The target is a deaminase, or possibly one domain of it. The site on it is a patch where a strand runs beside helices and loops, mixing hydrophobic side chains with many charged ones.

Target sequence: MSTTADPEFVDRTLEIARENVEDGGRPFSCLIVRDGEILAESPNLVAQTNNPVAHAETVAIEQACKRVGSEDLSGCDAYR

The binder is a 121-residue nanobody, which starts as: QVQLVESGGGLVQAGGSLRLSCAASGFTDDILLEGWYRQAPGKQRELVAAIILGKYINYADFVKGRFTISRGNAKNTVYLQMNSLSVEDTAVYYCATYIFDEARRRLVKYWGQGTQVTVSS

This is the structural model for those sequences.
Amino acid sequence: MSTTADPEFVDRTLEIARENVEDGGRPFSCLIVRDGEILAESPNLVAQTNNPVAHAETVAIEQACKRVGSEDLSGCDAYR
Amino acid sequence: QVQLVESGGGLVQAGGSLRLSCAASGFTDDILLEGWYRQAPGKQRELVAAIILGKYINYADFVKGRFTISRGNAKNTVYLQMNSLSVEDTAVYYCATYIFDEARRRLVKYWGQGTQVTVSS
Repeated sequence: MSTTADPEFVDRTLEIARENVEDGGRPFSCLIVRDGEILAESPNLVAQTNNPVAHAETVAIEQACKRVGSEDLSGCDAYR
Repeated sequence: QVQLVESGGGLVQAGGSLRLSCAASGFTDDILLEGWYRQAPGKQRELVAAIILGKYINYADFVKGRFTISRGNAKNTVYLQMNSLSVEDTAVYYCATYIFDEARRRLVKYWGQGTQVTVSS
């Protein structure tokens, strides 16, 4: 497990957030990564919430679980 | 590859209703979002309603219970029922589909060409 954020995934997270602003959304996003592979990407897809970062993370986690076929995301990193 | 075609727009008096339809071709199974955005003259595009991961429905605050998003039985059609329309709802409405492209391992966004909704007072 890496303890240092991978710059490539940090940059991609910021890119998704920036593009979401162009679509009228908030500048928030989330990536789920495992073994250098992106399992899920989500901008914040909801209008005003008390915690817009949590909505992006919740959507990304569910997307990742669907792709792996499990609720177990051991070995995954989340980028916000 | 995915093409989206909107229909159902038009001119309606305030208080009236319209139903927008979005027909999709080039269907794929990795859909993150199926939804409607709108853009009024001089404003930024904004989310109206979305179905997320095929089951979570989200509406913008300005909808205030007036609009309902739904999927058709044919699975390639998404609807927006708009009731109690006001002049502030005048805009071009765009159908959108966000897909996680497995070959690219990237989110890809598809947009329709838009349908005009005009609400007269």

The structures and binding effects described here are all computed, so however plausible they look, they are predictions and not measurements. Numbering runs sequentially along each chain, with no antibody scheme. Each step makes replacements in the binder and is compared with the running best, which at first is the starting design.

## Step 1: Leu33 and Glu102

Q: Does changing Leu33 to Gly and Glu102 to Asp confer improved recognition of the target?

A: No, predicted recognition worsens sharply. In the running best, Leu33 in CDR1 rests against target Leu45, and Glu102 in CDR3 forms a salt bridge with target Arg67. The variant cannot be placed reliably on the target. Glycine removes a hydrophobic side chain and aspartate shortens the reach of the charge, so either could be responsible.

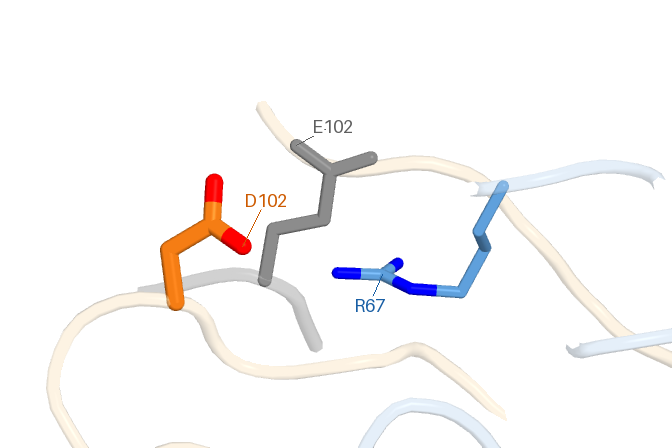
Glu102 to Asp beside target Arg67, with the old side chain gray, the new one orange and the target blue. The close-ups each come from a single predicted structure, whose polar contacts are dashed; some don't hold up in repeat predictions, and the text doesn't count them.

## Step 2: Tyr56 and Phe100

Q: Changing Tyr56 to Phe and Phe100 to Ile would impair recognition of the target. True?

A: True, predicted recognition is badly impaired. Tyr56 in CDR2 hydrogen-bonds to target Glu62, while Phe100 in CDR3 lies across target Ile38, Leu39, Glu41 and Arg67. The replacements remove a hydroxyl from the first and a flat ring from the second, and no dependable binding arrangement emerges.

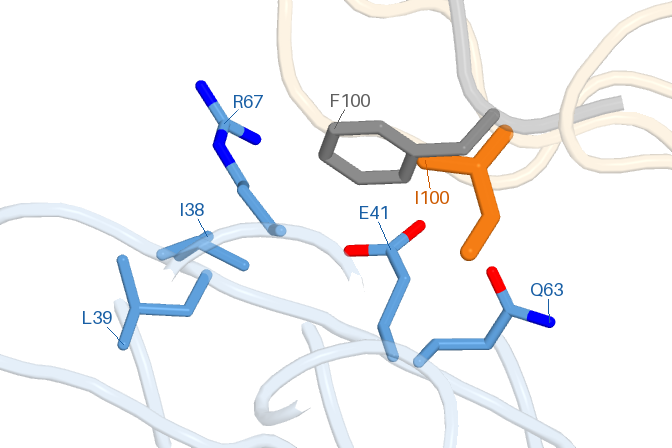
Phe100 to Ile among target Ile38, Leu39, Glu41 and Arg67.

## Step 3: Tyr56 and Arg106

Q: Does changing Tyr56 to Asn and Arg106 to Trp give better affinity than the running best has?

A: No, predicted affinity is poorer. Removing Arg106 should ease repulsion from nearby target Arg12, but asparagine may be too short to reach target Glu62 as Tyr56 does. The new contacts are too uncertain to confirm either idea.

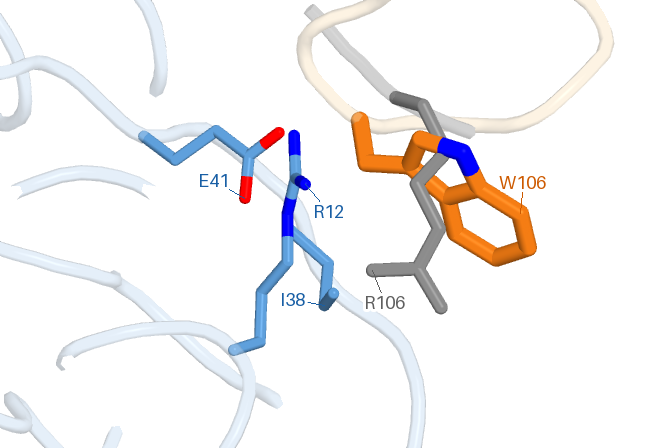
Arg106 to Trp near target Arg12, Ile38 and Glu41.

## Step 4: Ile99 and Phe100

Q: Is changing Ile99 to Leu and Phe100 to Tyr likely to harm binding?

A: Yes, it is predicted to be very harmful. Ile99 has no lasting contact with the target, though it may help shape CDR3. Tyrosine adds a polar hydroxyl to the ring that meets target Ile38 and Leu39. With the variant's placement unresolved, both remain suspects.

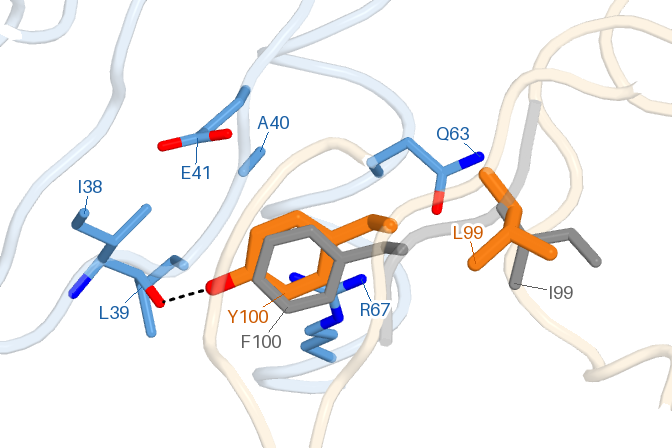
Phe100 to Tyr and Ile99 to Leu, with target Ile38 through Glu41 and Arg67.

## Step 5: Phe100 and Glu102

Q: Does changing Phe100 to Tyr and Glu102 to Arg improve recognition of the target?

A: No, modelled recognition worsens. Arginine puts a positive charge where Glu102 pairs with target Arg67, which could turn attraction into repulsion. The model settles on no trustworthy complex, and the tyrosine's share is unknown.

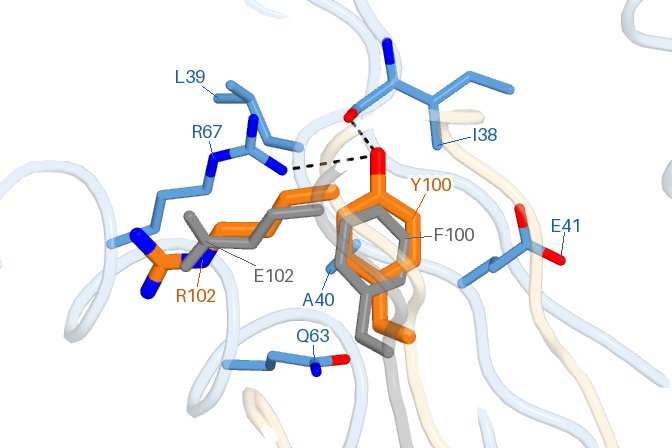
Phe100 to Tyr and Glu102 to Arg, with target Leu39, Glu41 and Arg67.

## Step 6: Phe100 and Leu107

Q: Changing Phe100 to Ile and Leu107 to Glu would impair recognition. True?

A: True, and the predicted loss is large. Leu107 touches target Pro43 and makes a backbone hydrogen bond to target Glu41. Glutamate here could be repelled by that acidic neighbor, just as position 100 loses its ring. How the variant would sit is unclear.

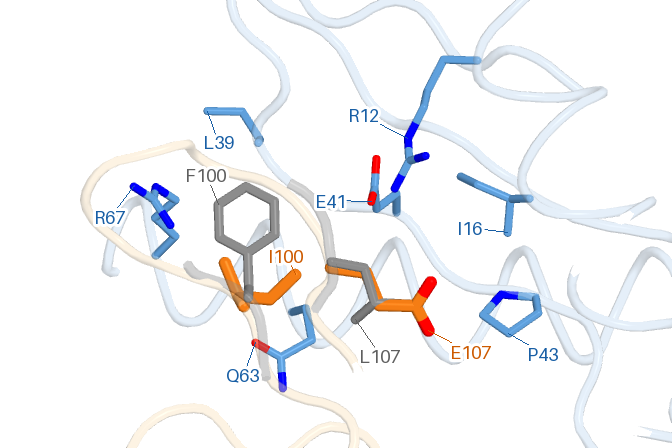
Phe100 to Ile and Leu107 to Glu, with target Arg12, Leu39, Glu41 and Pro43.

## Step 7: Tyr59

Q: Does Tyr59 to Leu give this binder better affinity than the running best has?

A: No, computed affinity is about equal, and the replacement is not kept. Both side chains at this CDR2 position only graze target Ala47, so there is probably little to gain or lose.

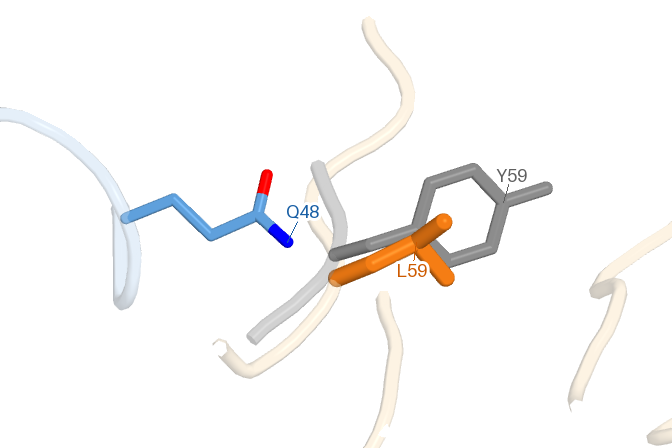
Tyr59 to Leu near target Gln48.

## Step 8: Leu33 and Lys109

Q: Is changing Leu33 to Asp and Lys109 to Leu likely to harm binding?

A: Yes, severe harm is predicted. Aspartate brings a charge to the hydrophobic contact with target Leu45, while leucine cannot keep the salt bridge from Lys109 to target Asp23. Both look like chemical mismatches, though there is no reliable structure to check.

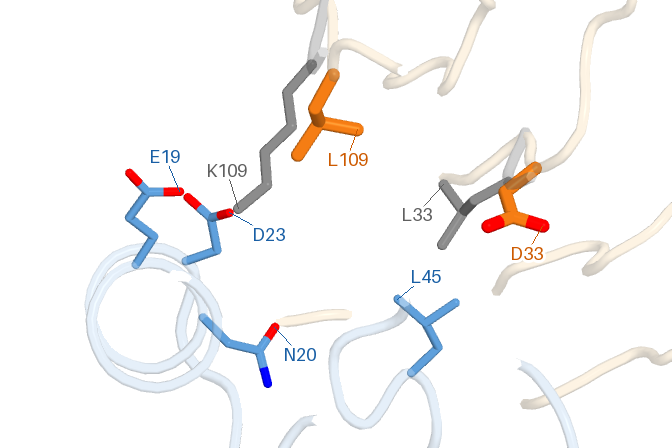
Lys109 to Leu and Leu33 to Asp, overlaid on the earlier pose, with target Glu19, Asp23 and Leu45.

## Step 9: Phe100 and Ala103

Q: Does changing Phe100 to Tyr and Ala103 to Glu confer improved recognition?

A: No, predicted recognition is much worse. Ala103 makes no consistent contact, whereas Phe100 sits against the target's strand, and the variant's own contacts are uncertain. Tyrosine at 100 is common to several losses now, but always with a second replacement.

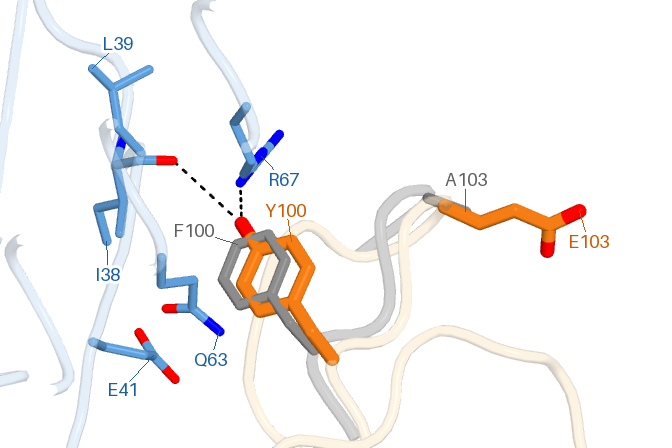
Phe100 to Tyr and Ala103 to Glu, with target Ile38, Leu39, Glu41 and Arg67.

## Step 10: Phe100 and Arg106

Q: Changing Phe100 to Lys and Arg106 to His would impair recognition. True?

A: True, modelled recognition falls steeply. Histidine may reduce repulsion from target Arg12, but lysine trades an aromatic face for a flexible, positive chain near target Arg67. That cost may dominate, although no convincing complex is found.

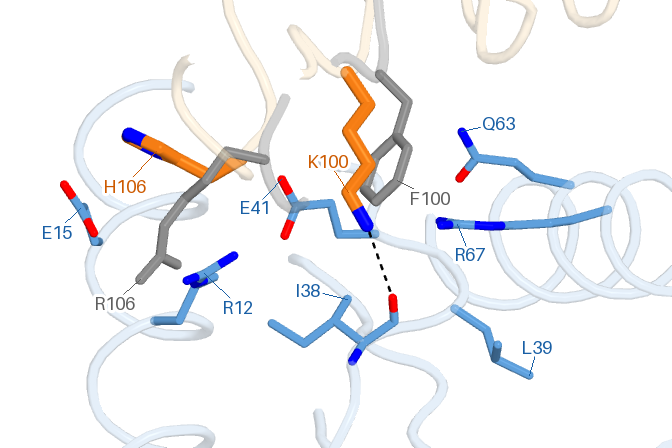
Phe100 to Lys and Arg106 to His, with target Arg12, Ile38, Glu41 and Arg67.

## Step 11: Tyr56 and Phe100

Q: Does changing Tyr56 to Ser and Phe100 to Trp give better affinity than the running best has?

A: Yes, predicted affinity is better, and both replacements enter the running best. Trp100 keeps the phenylalanine's partners and also reaches target Ala40. Ser56 gives up the hydrogen bond to target Glu62 and finds no steady substitute.

Elsewhere, binder Asp30 takes over from Glu102 in pairing with target Arg67, binder Leu53 meets target Gln63, and binder Lys109 gains a salt bridge to target Glu19. The larger ring is a plausible source of the gain, but this step does not isolate it.

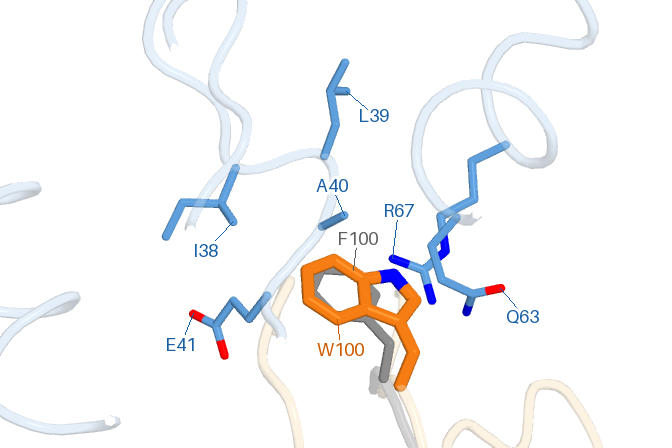
Phe100 to Trp against target Ile38, Leu39, Ala40, Glu41 and Arg67.

## Step 12: Ser56 and Ile57

Q: Is changing Ser56 to Tyr and Ile57 to Thr likely to harm binding?

A: No, a benefit is predicted, and this becomes the running best. The binder shifts, and the restored Tyr56 lies against target Thr49 and Asn51, hydrogen-bonding to the latter. Thr57 brushes target Gln48, where isoleucine has no stable contact.

With the shift, binder Leu32 moves from target Ser42 to Pro43, and binder Leu33 from target Leu45 to Asp23. Framework Tyr37 gains a hydrogen bond to target Asp23, while binder Leu53 leaves target Glu62. The benefit could come from either replacement or from the reseating as a whole.

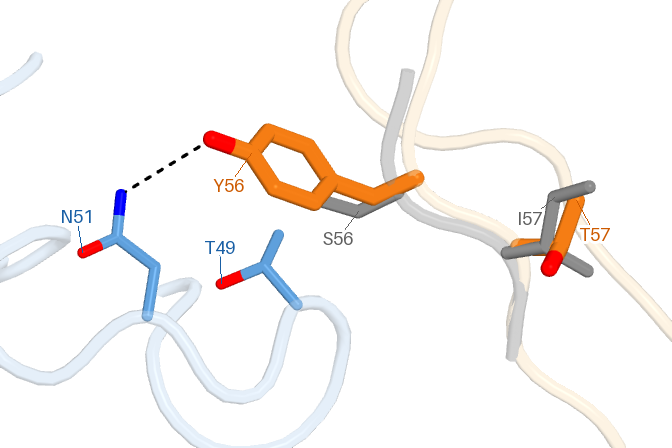
Ser56 to Tyr and Ile57 to Thr by target Thr49 and Asn51, with the old binder overlaid on the new pose.

## Step 13: Asn58 and Trp100

Q: Does changing Asn58 to Glu and Trp100 to Phe confer improved recognition?

A: No, computed recognition worsens greatly. Position 58 moves from target Gln48 to Val46, and the smaller ring at 100 loses target Leu39. The binder shifts again, returning its Leu32 and Leu33 to their earlier partners and breaking the bond from its Tyr37 to target Asp23. A new hydrogen bond from binder Gln44 to the backbone of target Val21 apparently does not compensate.

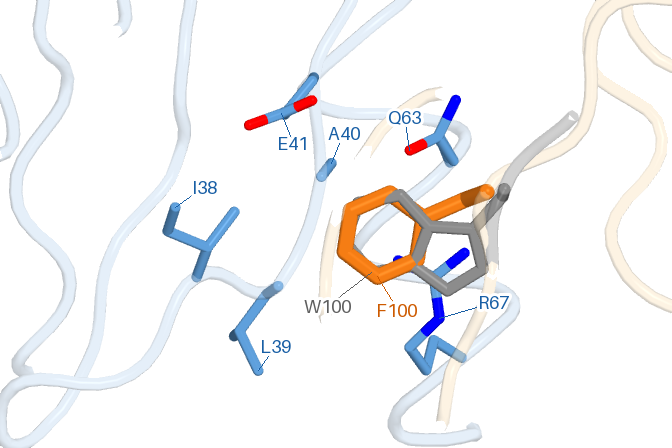
Trp100 to Phe beside target Ile38 through Glu41 and Arg67.

## Step 14: Ile52

Q: Ile52 to Thr would impair recognition of the target. True?

A: True, this replacement alone brings a large predicted loss. Ile52 in CDR2 nestles against target Leu45, Gln48 and Thr49. Threonine is similarly branched but smaller and polar, and the variant has no reliable placement. The spot probably needs hydrophobic bulk.

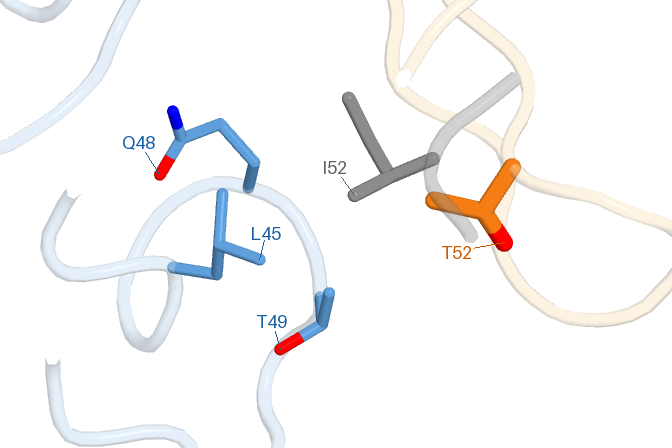
Ile52 to Thr, overlaid on the earlier pose, with target Leu45, Gln48 and Thr49.

## Step 15: Asp30 and Trp100

Q: Does changing Asp30 to Gln and Trp100 to Val give better affinity than the running best has?

A: No, expected affinity is far poorer. Neutral Gln30 loses the salt bridge to target Arg67 and only skims target Gln63 and Lys66. Val100 loses the strand, keeping faint contact with target Gln63 and Arg67. Binder Glu102 pairs with that arginine again, but binder Arg105 also brings a like charge close to it. Lost packing and less favorable charges may both contribute.

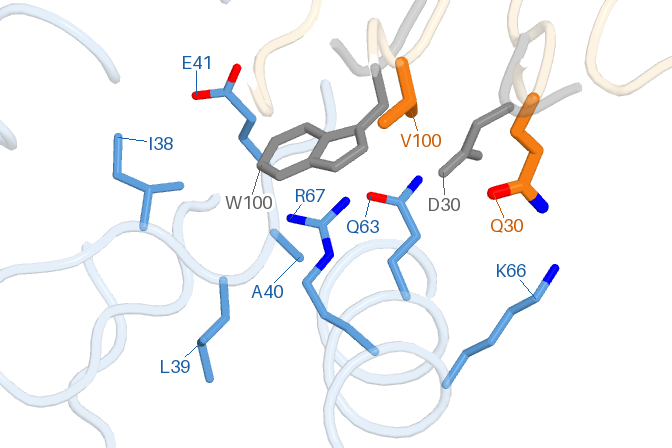
Trp100 to Val and Asp30 to Gln, with target Leu39, Gln63, Lys66 and Arg67.

## Step 16: Lys109

Q: Is Lys109 to Arg likely to harm binding?

A: No, it is predicted to help, and it joins the running best. Lysine bridges to target Glu19 and Asp23, whereas arginine pairs only with Asp23. Meanwhile, binder Tyr98 goes from leaning on target Glu19 to hydrogen-bonding with it. Arginine's flat, charged tip suits a carboxylate, so better geometry may outweigh the lost bridge.

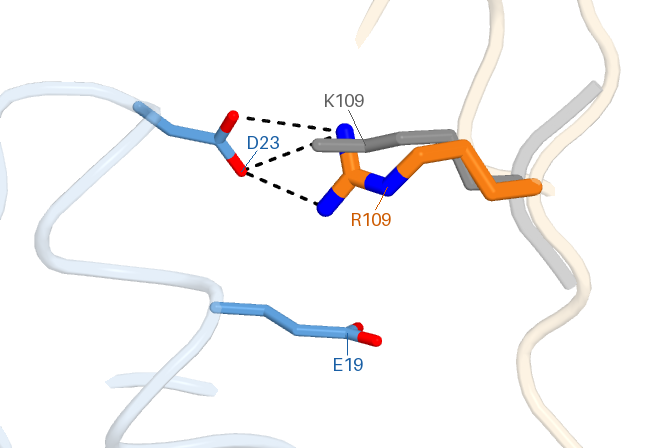
Lys109 to Arg near target Glu19 and Asp23.

## Step 17: Trp100

Q: Does Trp100 to Tyr confer improved recognition of the target?

A: No, predicted recognition is far worse. Tyrosine still meets target Arg67 but loses the strand from Ile38 through Glu41. This step isolates position 100, and it suggests that being aromatic is not enough: tryptophan's broad, mostly nonpolar face seems to matter.

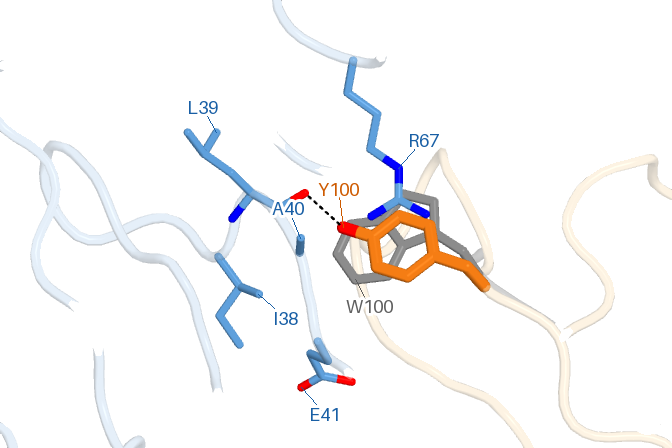
Trp100 to Tyr with target Ile38, Leu39, Ala40, Glu41 and Arg67.

## Step 18: Arg106

Q: Arg106 to Trp would impair recognition of the target. True?

A: True, modelled recognition is impaired. Tryptophan removes the like charge near target Arg12 and lies against that residue instead. This looks favorable, so the contacts do not explain the result.

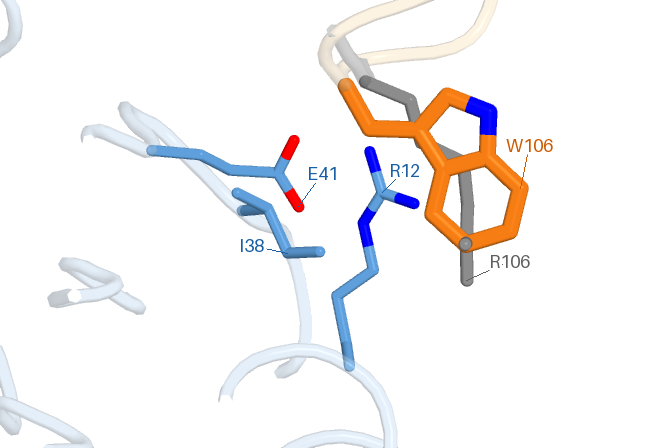
Arg106 to Trp beside target Arg12, Ile38 and Glu41.

## The resulting design

The overall best is the design from step 16: QVQLVESGGGLVQAGGSLRLSCAASGFTDDILLEGWYRQAPGKQRELVAAIILGKYTNYADFVKGRFTISRGNAKNTVYLQMNSLSVEDTAVYYCATYIWDEARRRLVRYWGQGTQVTVSS

It carries Ile57 to Thr, Phe100 to Trp and Lys109 to Arg, with position 56 back to its original tyrosine. It is predicted to bind far better than the starting design, with moderate confidence in the modelled interface.

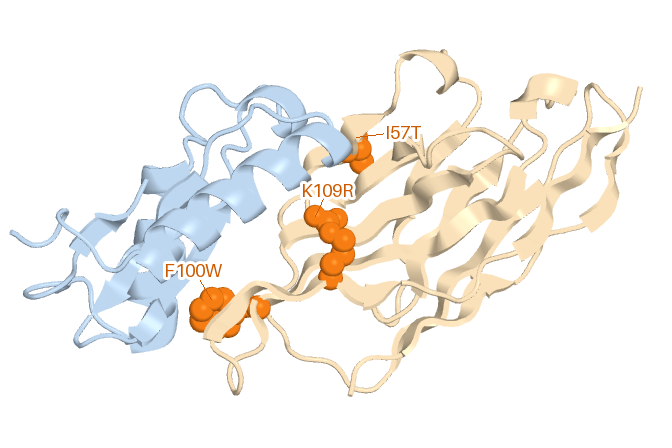
The whole final complex, with the target pale blue, the binder pale orange and the side chains that differ from the start as orange spheres.

## What this target wants

The predictions favor tryptophan at binder position 100, spanning the target's Ile38 to Glu41 strand and Arg67, and a hydrophobic isoleucine at 52 against target Leu45. Single replacements support both, and they also favor arginine at 109, facing target Asp23, and at 106, for reasons that are unclear.

With less certainty, because the evidence comes from paired replacements, they favor binder Tyr56 with Thr57 near target Gln48, Thr49 and Asn51, along with leucine at 33 and an acidic residue at 30 facing target Lys66 and Arg67. Position 59 accepts either tyrosine or leucine.

The changes to avoid, by these predictions, are a smaller side chain at 100, a small polar one at 52, and probably any that strip the charge from 30 or 109.